The target is a bacterial Gfo/Idh/MocA family oxidoreductase.

Target sequence: MKKLRIGLVGAGRMGAFHAETIEKRLSGAELYAVADPVSGAAEKLIHTLGSSAKAYDNPLDMFKDSGVDGVVIASPARTHAENIIRAAQNGKAVFCEKPMAVTIEEADRVIQTVNEYNVPLQVGFNLL

Starting nanobody, numbered sequentially along the chain: DVQLVESGGGLVQPGGSLRLSCAASGDTSGIFLMGWYRQAPGKQRELVATIRANGNTNYADSVKGRFTISRDNAKNTVYLQMNSLRPEDTAVYYCNAESLGPGLGVAEYWGQGTLVTVSS

All structures and outcomes here are computed predictions, not laboratory measurements.

## Trial 1: L33D+N54T

The binder's L33, in CDR1, rests against target K2, and N54, in CDR2, hydrogen-bonds to the backbone of target S66. The variant is predicted to bind worse and cannot be placed reliably. Aspartate gives up a nonpolar surface, and threonine may be too short for the hydrogen bond.

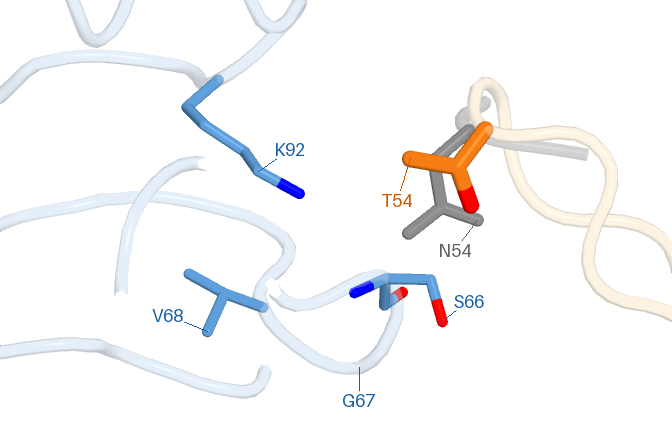
N54T overlaid on the parent's pose near target S66 and G67, with the old side chain gray, the new one orange and target residues blue. These views use one predicted model apiece and draw its polar contacts as dashes; the text follows the consensus of the predictions, so the two can differ.

## Trial 2: S29T+V106W

S29 in CDR1 grazes target N118 and P120, while V106 in CDR3 grazes target L4 and G28. By the model, this pair is less likely to bind. Its position is uncertain, and the bulky tryptophan may not fit.

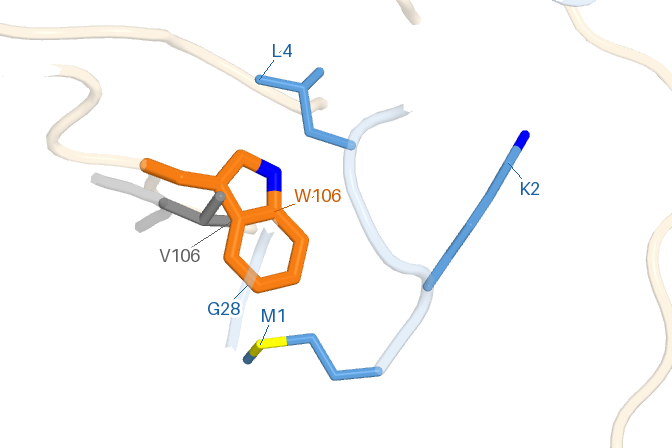
V106W beside target M1, K2, L4 and G28.

## Trial 3: R52P+E98T

R52 in CDR2 forms a salt bridge with target D69 and lies against target R5 despite their like charges. E98 in CDR3 only brushes target K2. Predicted binding is worse, with no dependable pose. Proline cannot form the salt bridge and may also distort the loop.

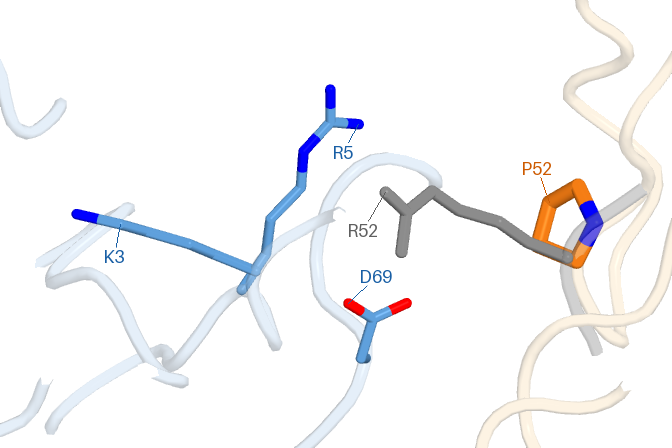
R52P overlaid on the parent's pose near target K3, R5 and D69.

## Trial 4: L33D+G103N

L33 contacts target K2, and the backbone of G103 in CDR3 hydrogen-bonds to target Q122. The model rates the variant less likely to bind and finds no clear placement. Both losses involving D33 hint that a nearby lysine is not enough to make an acid welcome, though its partners could be responsible.

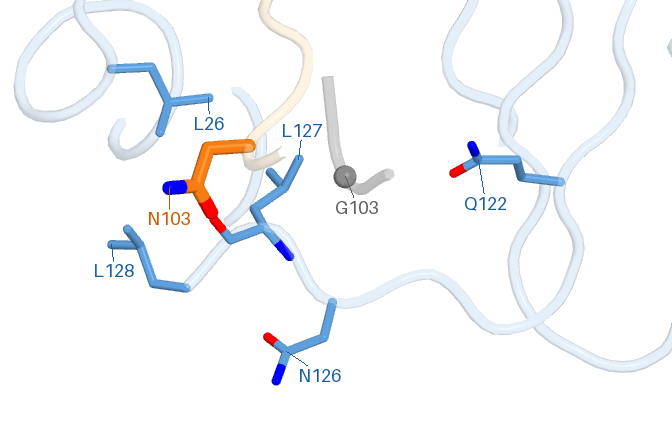
G103N near target L26, Q122, N126 and L127.

## Trial 5: F32Y+E98D

F32 in CDR1 lies against target L4 and D69, and E98 lightly touches target K2. Although both substitutions are conservative, the variant is predicted to bind worse. The pose is unresolved, but tyrosine's hydroxyl could be costly to bury beside a leucine.

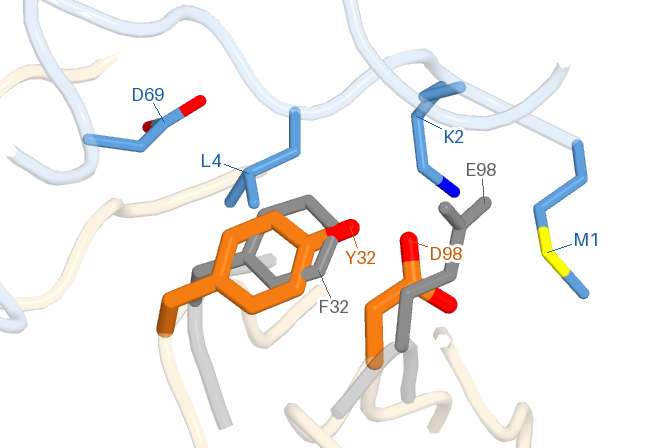
F32Y+E98D with target M1, K2, L4 and D69.

## Trial 6: P102L+G105S

In CDR3, P102 skims target Q122 and G105 has no consistent contact. Predicted binding is about the same, so the parent sequence stays. The variant has no reliable pose, leaving no contacts to interpret.

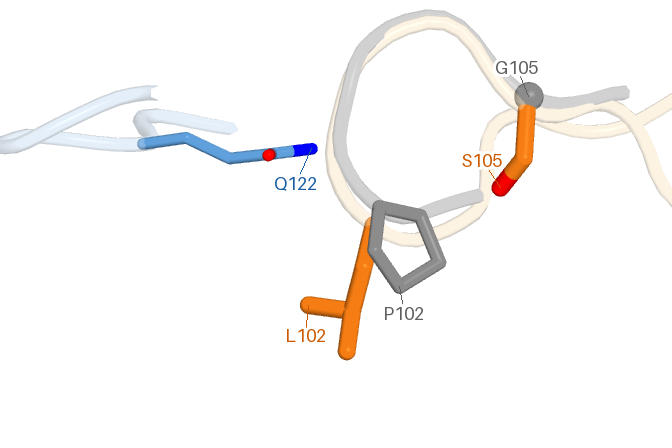
P102L+G105S near target Q122.

## Trial 7: F32V+G101P

F32 meets target L4 and D69, while G101 makes a backbone hydrogen bond to target Q122. This combination is less likely to bind, by the model, and its placement is doubtful. Valine has less reach than phenylalanine, and proline restricts the backbone and removes its amide hydrogen.

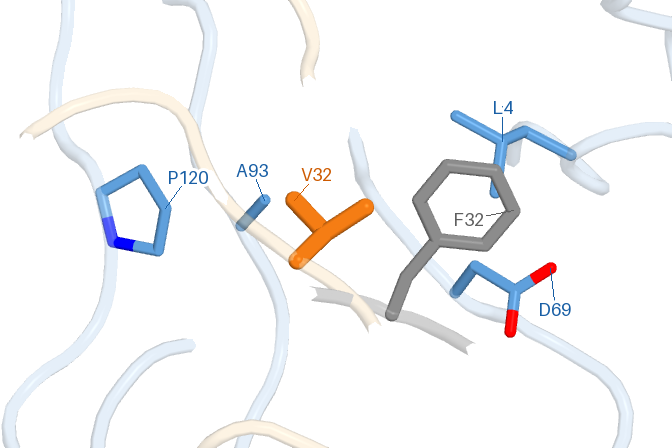
F32V near target L4, D69, A93 and P120.

## Trial 8: F32W+G103L

These substitutions replace the ring against target L4 and D69 and a glycine bonded to target Q122. The prediction is for worse binding, without a trustworthy pose. Both add bulk, so crowding at either site is plausible.

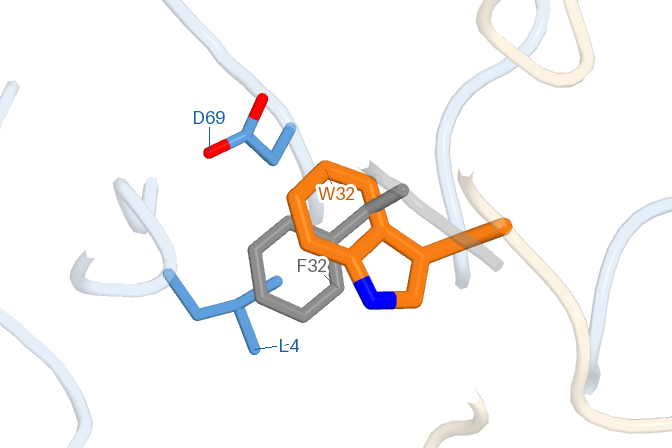
F32W beside target L4 and D69.

## Trial 9: R52K+G103A

R52 pairs with target D69, and G103 bonds to target Q122. The variant is predicted to bind worse and does not settle into a clear position. Lysine keeps the charge but lacks arginine's flat, branched hydrogen-bonding group. Asparagine, leucine and alanine at 103 have each accompanied a loss, suggesting that this backbone needs glycine.

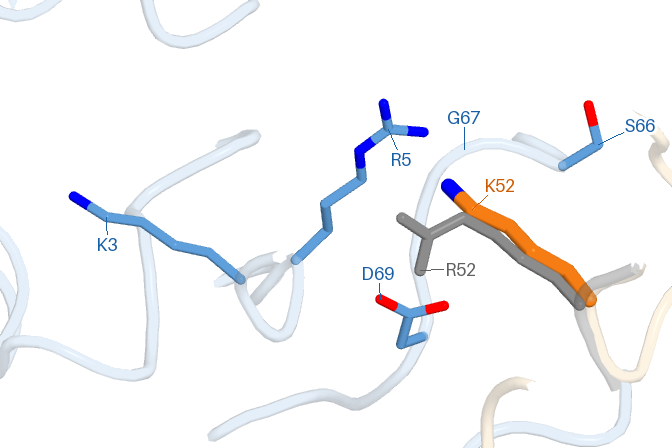
R52K overlaid on the parent's pose near target K3, R5 and D69.

## Trial 10: F32L+G101N

F32 contacts target L4 and D69, and G101 bonds to target Q122. By the model, binding becomes less likely, and the pose is uncertain. Leucine may be a poor stand-in for the flat ring, but its effect cannot be separated from that of G101N.

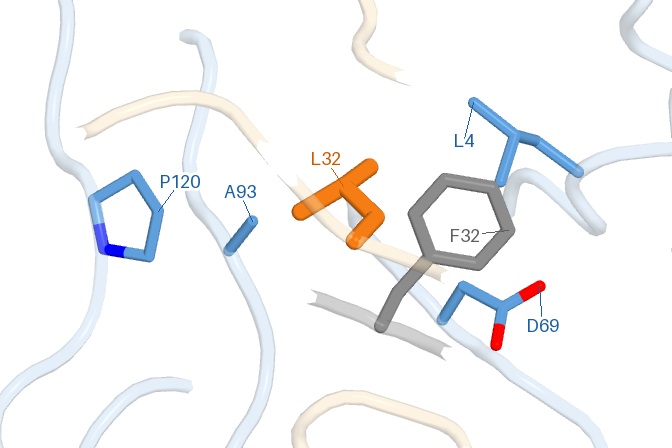
F32L near target L4, D69, A93 and P120.

## Trial 11: S29F+N58E

S29 makes only glancing contact with target N118 and P120, and N58 in CDR2 has no steady partner. The variant is predicted to bind far better and becomes the parent sequence.

F29 lies against target N118, V119 and P120, and E58 forms salt bridges with target K2 and R5. Added nonpolar contact and complementary charge probably both help, though neither is tested alone. Binder F32 shifts from target L4 toward A93 and P120, and binder L33 picks up target L4. The binder's L100 loses target P120, and its G101 loses the bond to target Q122.

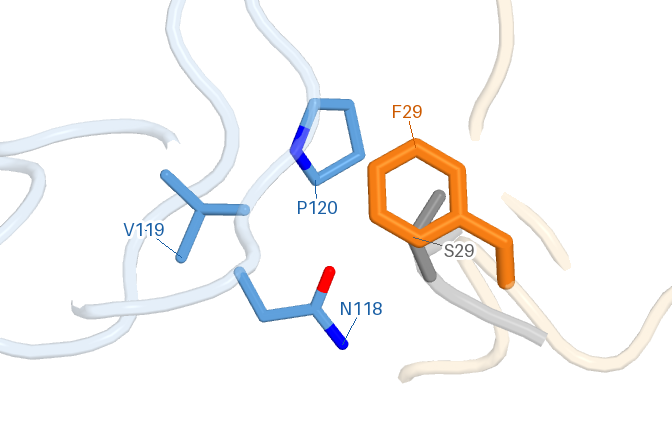
S29F beside target N118, V119 and P120.

## Trial 12: L33I+L100I

L33 now touches target K2 and L4, while L100 in CDR3 sits against target L4 and F95. With both isoleucines, the design is more likely to bind, by the model, and is carried forward.

I33 keeps only K2, and I100 keeps both partners. Binder F32 leaves target D69, A93 and P120 for K3 and L4, and binder T50 gains target K2. Branching nearer the backbone may improve the fit while keeping both sites nonpolar.

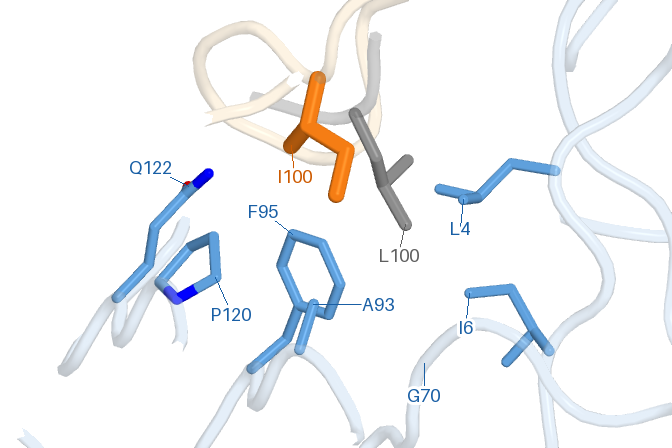
L100I among target L4, I6, F95 and P120.

## Trial 13: T50S+E58W

T50 in CDR2 rests on target K2, and E58 forms salt bridges with target K2 and R5. Binding is predicted to be worse. S50 hardly reaches K2 and W58 finds no stable contact, although binder L47 now meets K2. The lost charge pairing is the likeliest cause.

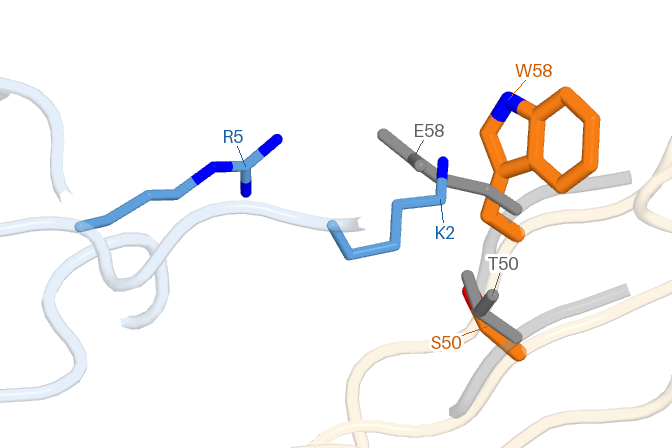
T50S+E58W near target K2 and R5.

## Trial 14: T50S+V106M

T50 contacts target K2, and V106 now lies against target M1 and G28. The model makes this variant far less likely to bind. Both new residues keep those partners and binder L47 gains target K2, but binder L104 loses target I22. Methionine may nudge CDR3 out of place, though the contacts do little to explain so large a drop.

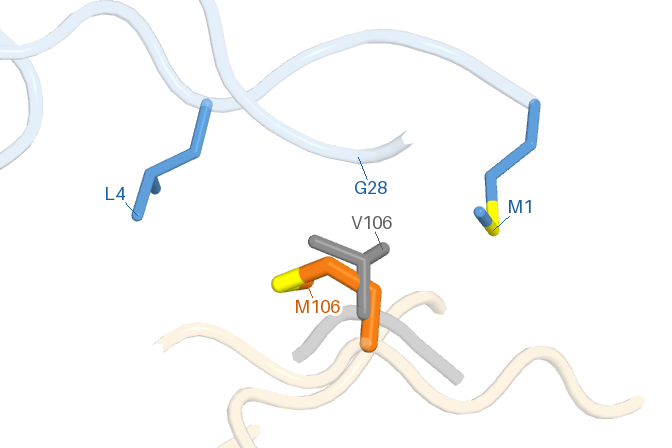
V106M beside target M1, L4 and G28.

## Trial 15: F32Y+R52K

F32 rests on target K3 and L4. R52 contacts target R5, bridges to D69 and now hydrogen-bonds to the backbone of K3. The variant is predicted to bind far worse, with no reliable placement. Each substitution has appeared in an earlier loss, suggesting that one or both sites need more than broadly similar chemistry.

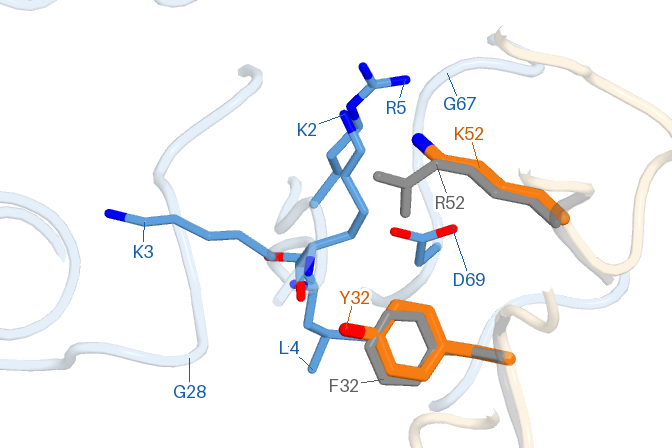
F32Y+R52K overlaid on the parent's pose near target K3, L4, R5 and D69.

## Trial 16: E98G+P102L

E98 now touches target M1 and K2 and hydrogen-bonds to the K2 backbone, while P102 grazes target Q122. This pair is predicted to bind better and becomes the parent sequence.

G98 only brushes M1, and L102 still just grazes Q122. Binder V106 gains target L4, and binder T50 loses target K2. These contacts do not explain the gain, though a more flexible CDR3 might seat more easily.

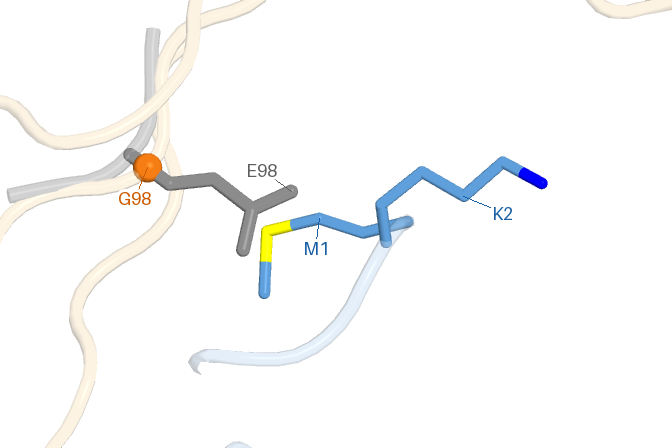
E98G near target M1 and K2.

## Trial 17: F32R+L104A

F32 lies against target K3 and L4, and L104 in CDR3 nestles among target I6, I22, L26, F95 and L127. By the model, the variant is far less likely to bind, and no dependable pose emerges. Alanine would leave that hydrophobic pocket largely empty, while arginine brings positive charge to an already basic stretch.

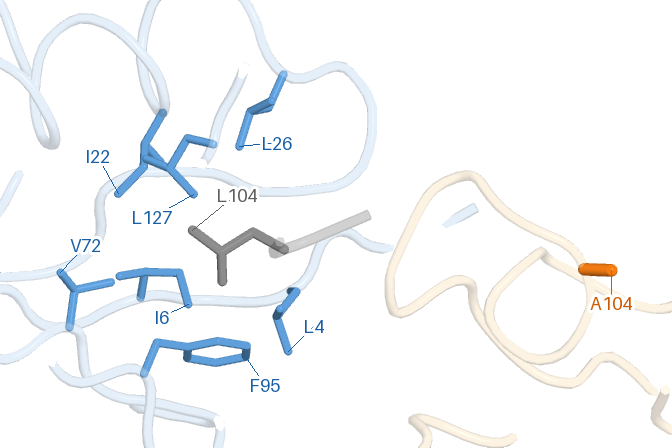
L104A overlaid on the parent's pose among target I6, I22, L26, F95 and L127.

## Trial 18: S99K+G101E

S99 has no steady target contact, and G101 again makes its backbone hydrogen bond to target Q122. The variant is predicted to bind better and is kept. K99 finds no consistent partner and E101 retains the backbone bond, so the contacts leave the gain unexplained. Position 101 can evidently carry a side chain in this setting.

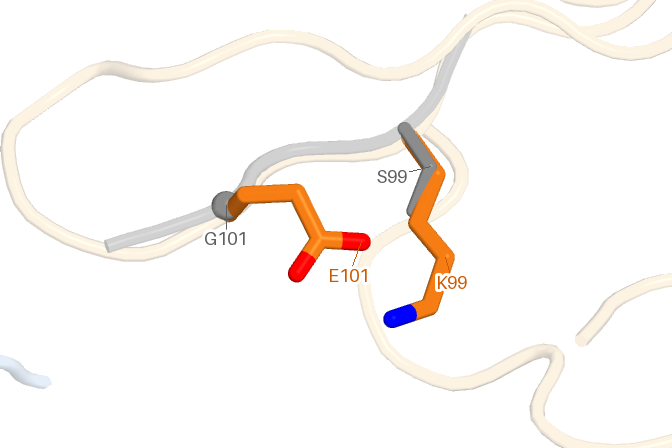
S99K+G101E, with no target residue close enough to be drawn.

## What the predictions favor

The best design comes from trial 18 and carries S29F+L33I+N58E+E98G+S99K+L100I+G101E+P102L. It is predicted to bind far better than the start, with a confidently modelled interface.

Final sequence: DVQLVESGGGLVQPGGSLRLSCAASGDTFGIFIMGWYRQAPGKQRELVATIRANGNTEYADSVKGRFTISRDNAKNTVYLQMNSLRPEDTAVYYCNAGKIELGLGVAEYWGQGTLVTVSS

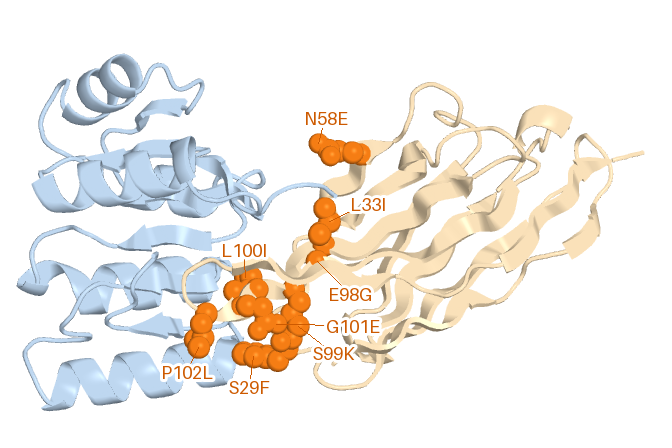
The final complex, with the target pale blue, the binder pale orange and side chains that differ from the start as orange spheres.

The predictions favor a nonpolar CDR3 core, with L104 in the pocket formed by target I6, I22, L26, V72, F95 and L127, I100 against target L4 and F95, and a compact V106 by target M1, L4 and G28. The backbone at binder positions 101 and 103 hydrogen-bonds to target Q122.

In CDR1, they favor F29 over target N118, V119 and P120, F32 against target K3 and L4, and an aliphatic residue at 33 beside target K2. CDR2 supplies the polar contacts: R52 to target D69 and the K3 backbone, E58 to target K2 and R5, and N54 and N56 to target S66.

The modelled losses argue against replacing binder F32, R52 or G103, shrinking L104, enlarging V106 or trimming T50, and against aspartate at 33, proline at 101 or losing the acid at 58. Every trial changes two residues, so these preferences for single positions remain inferences.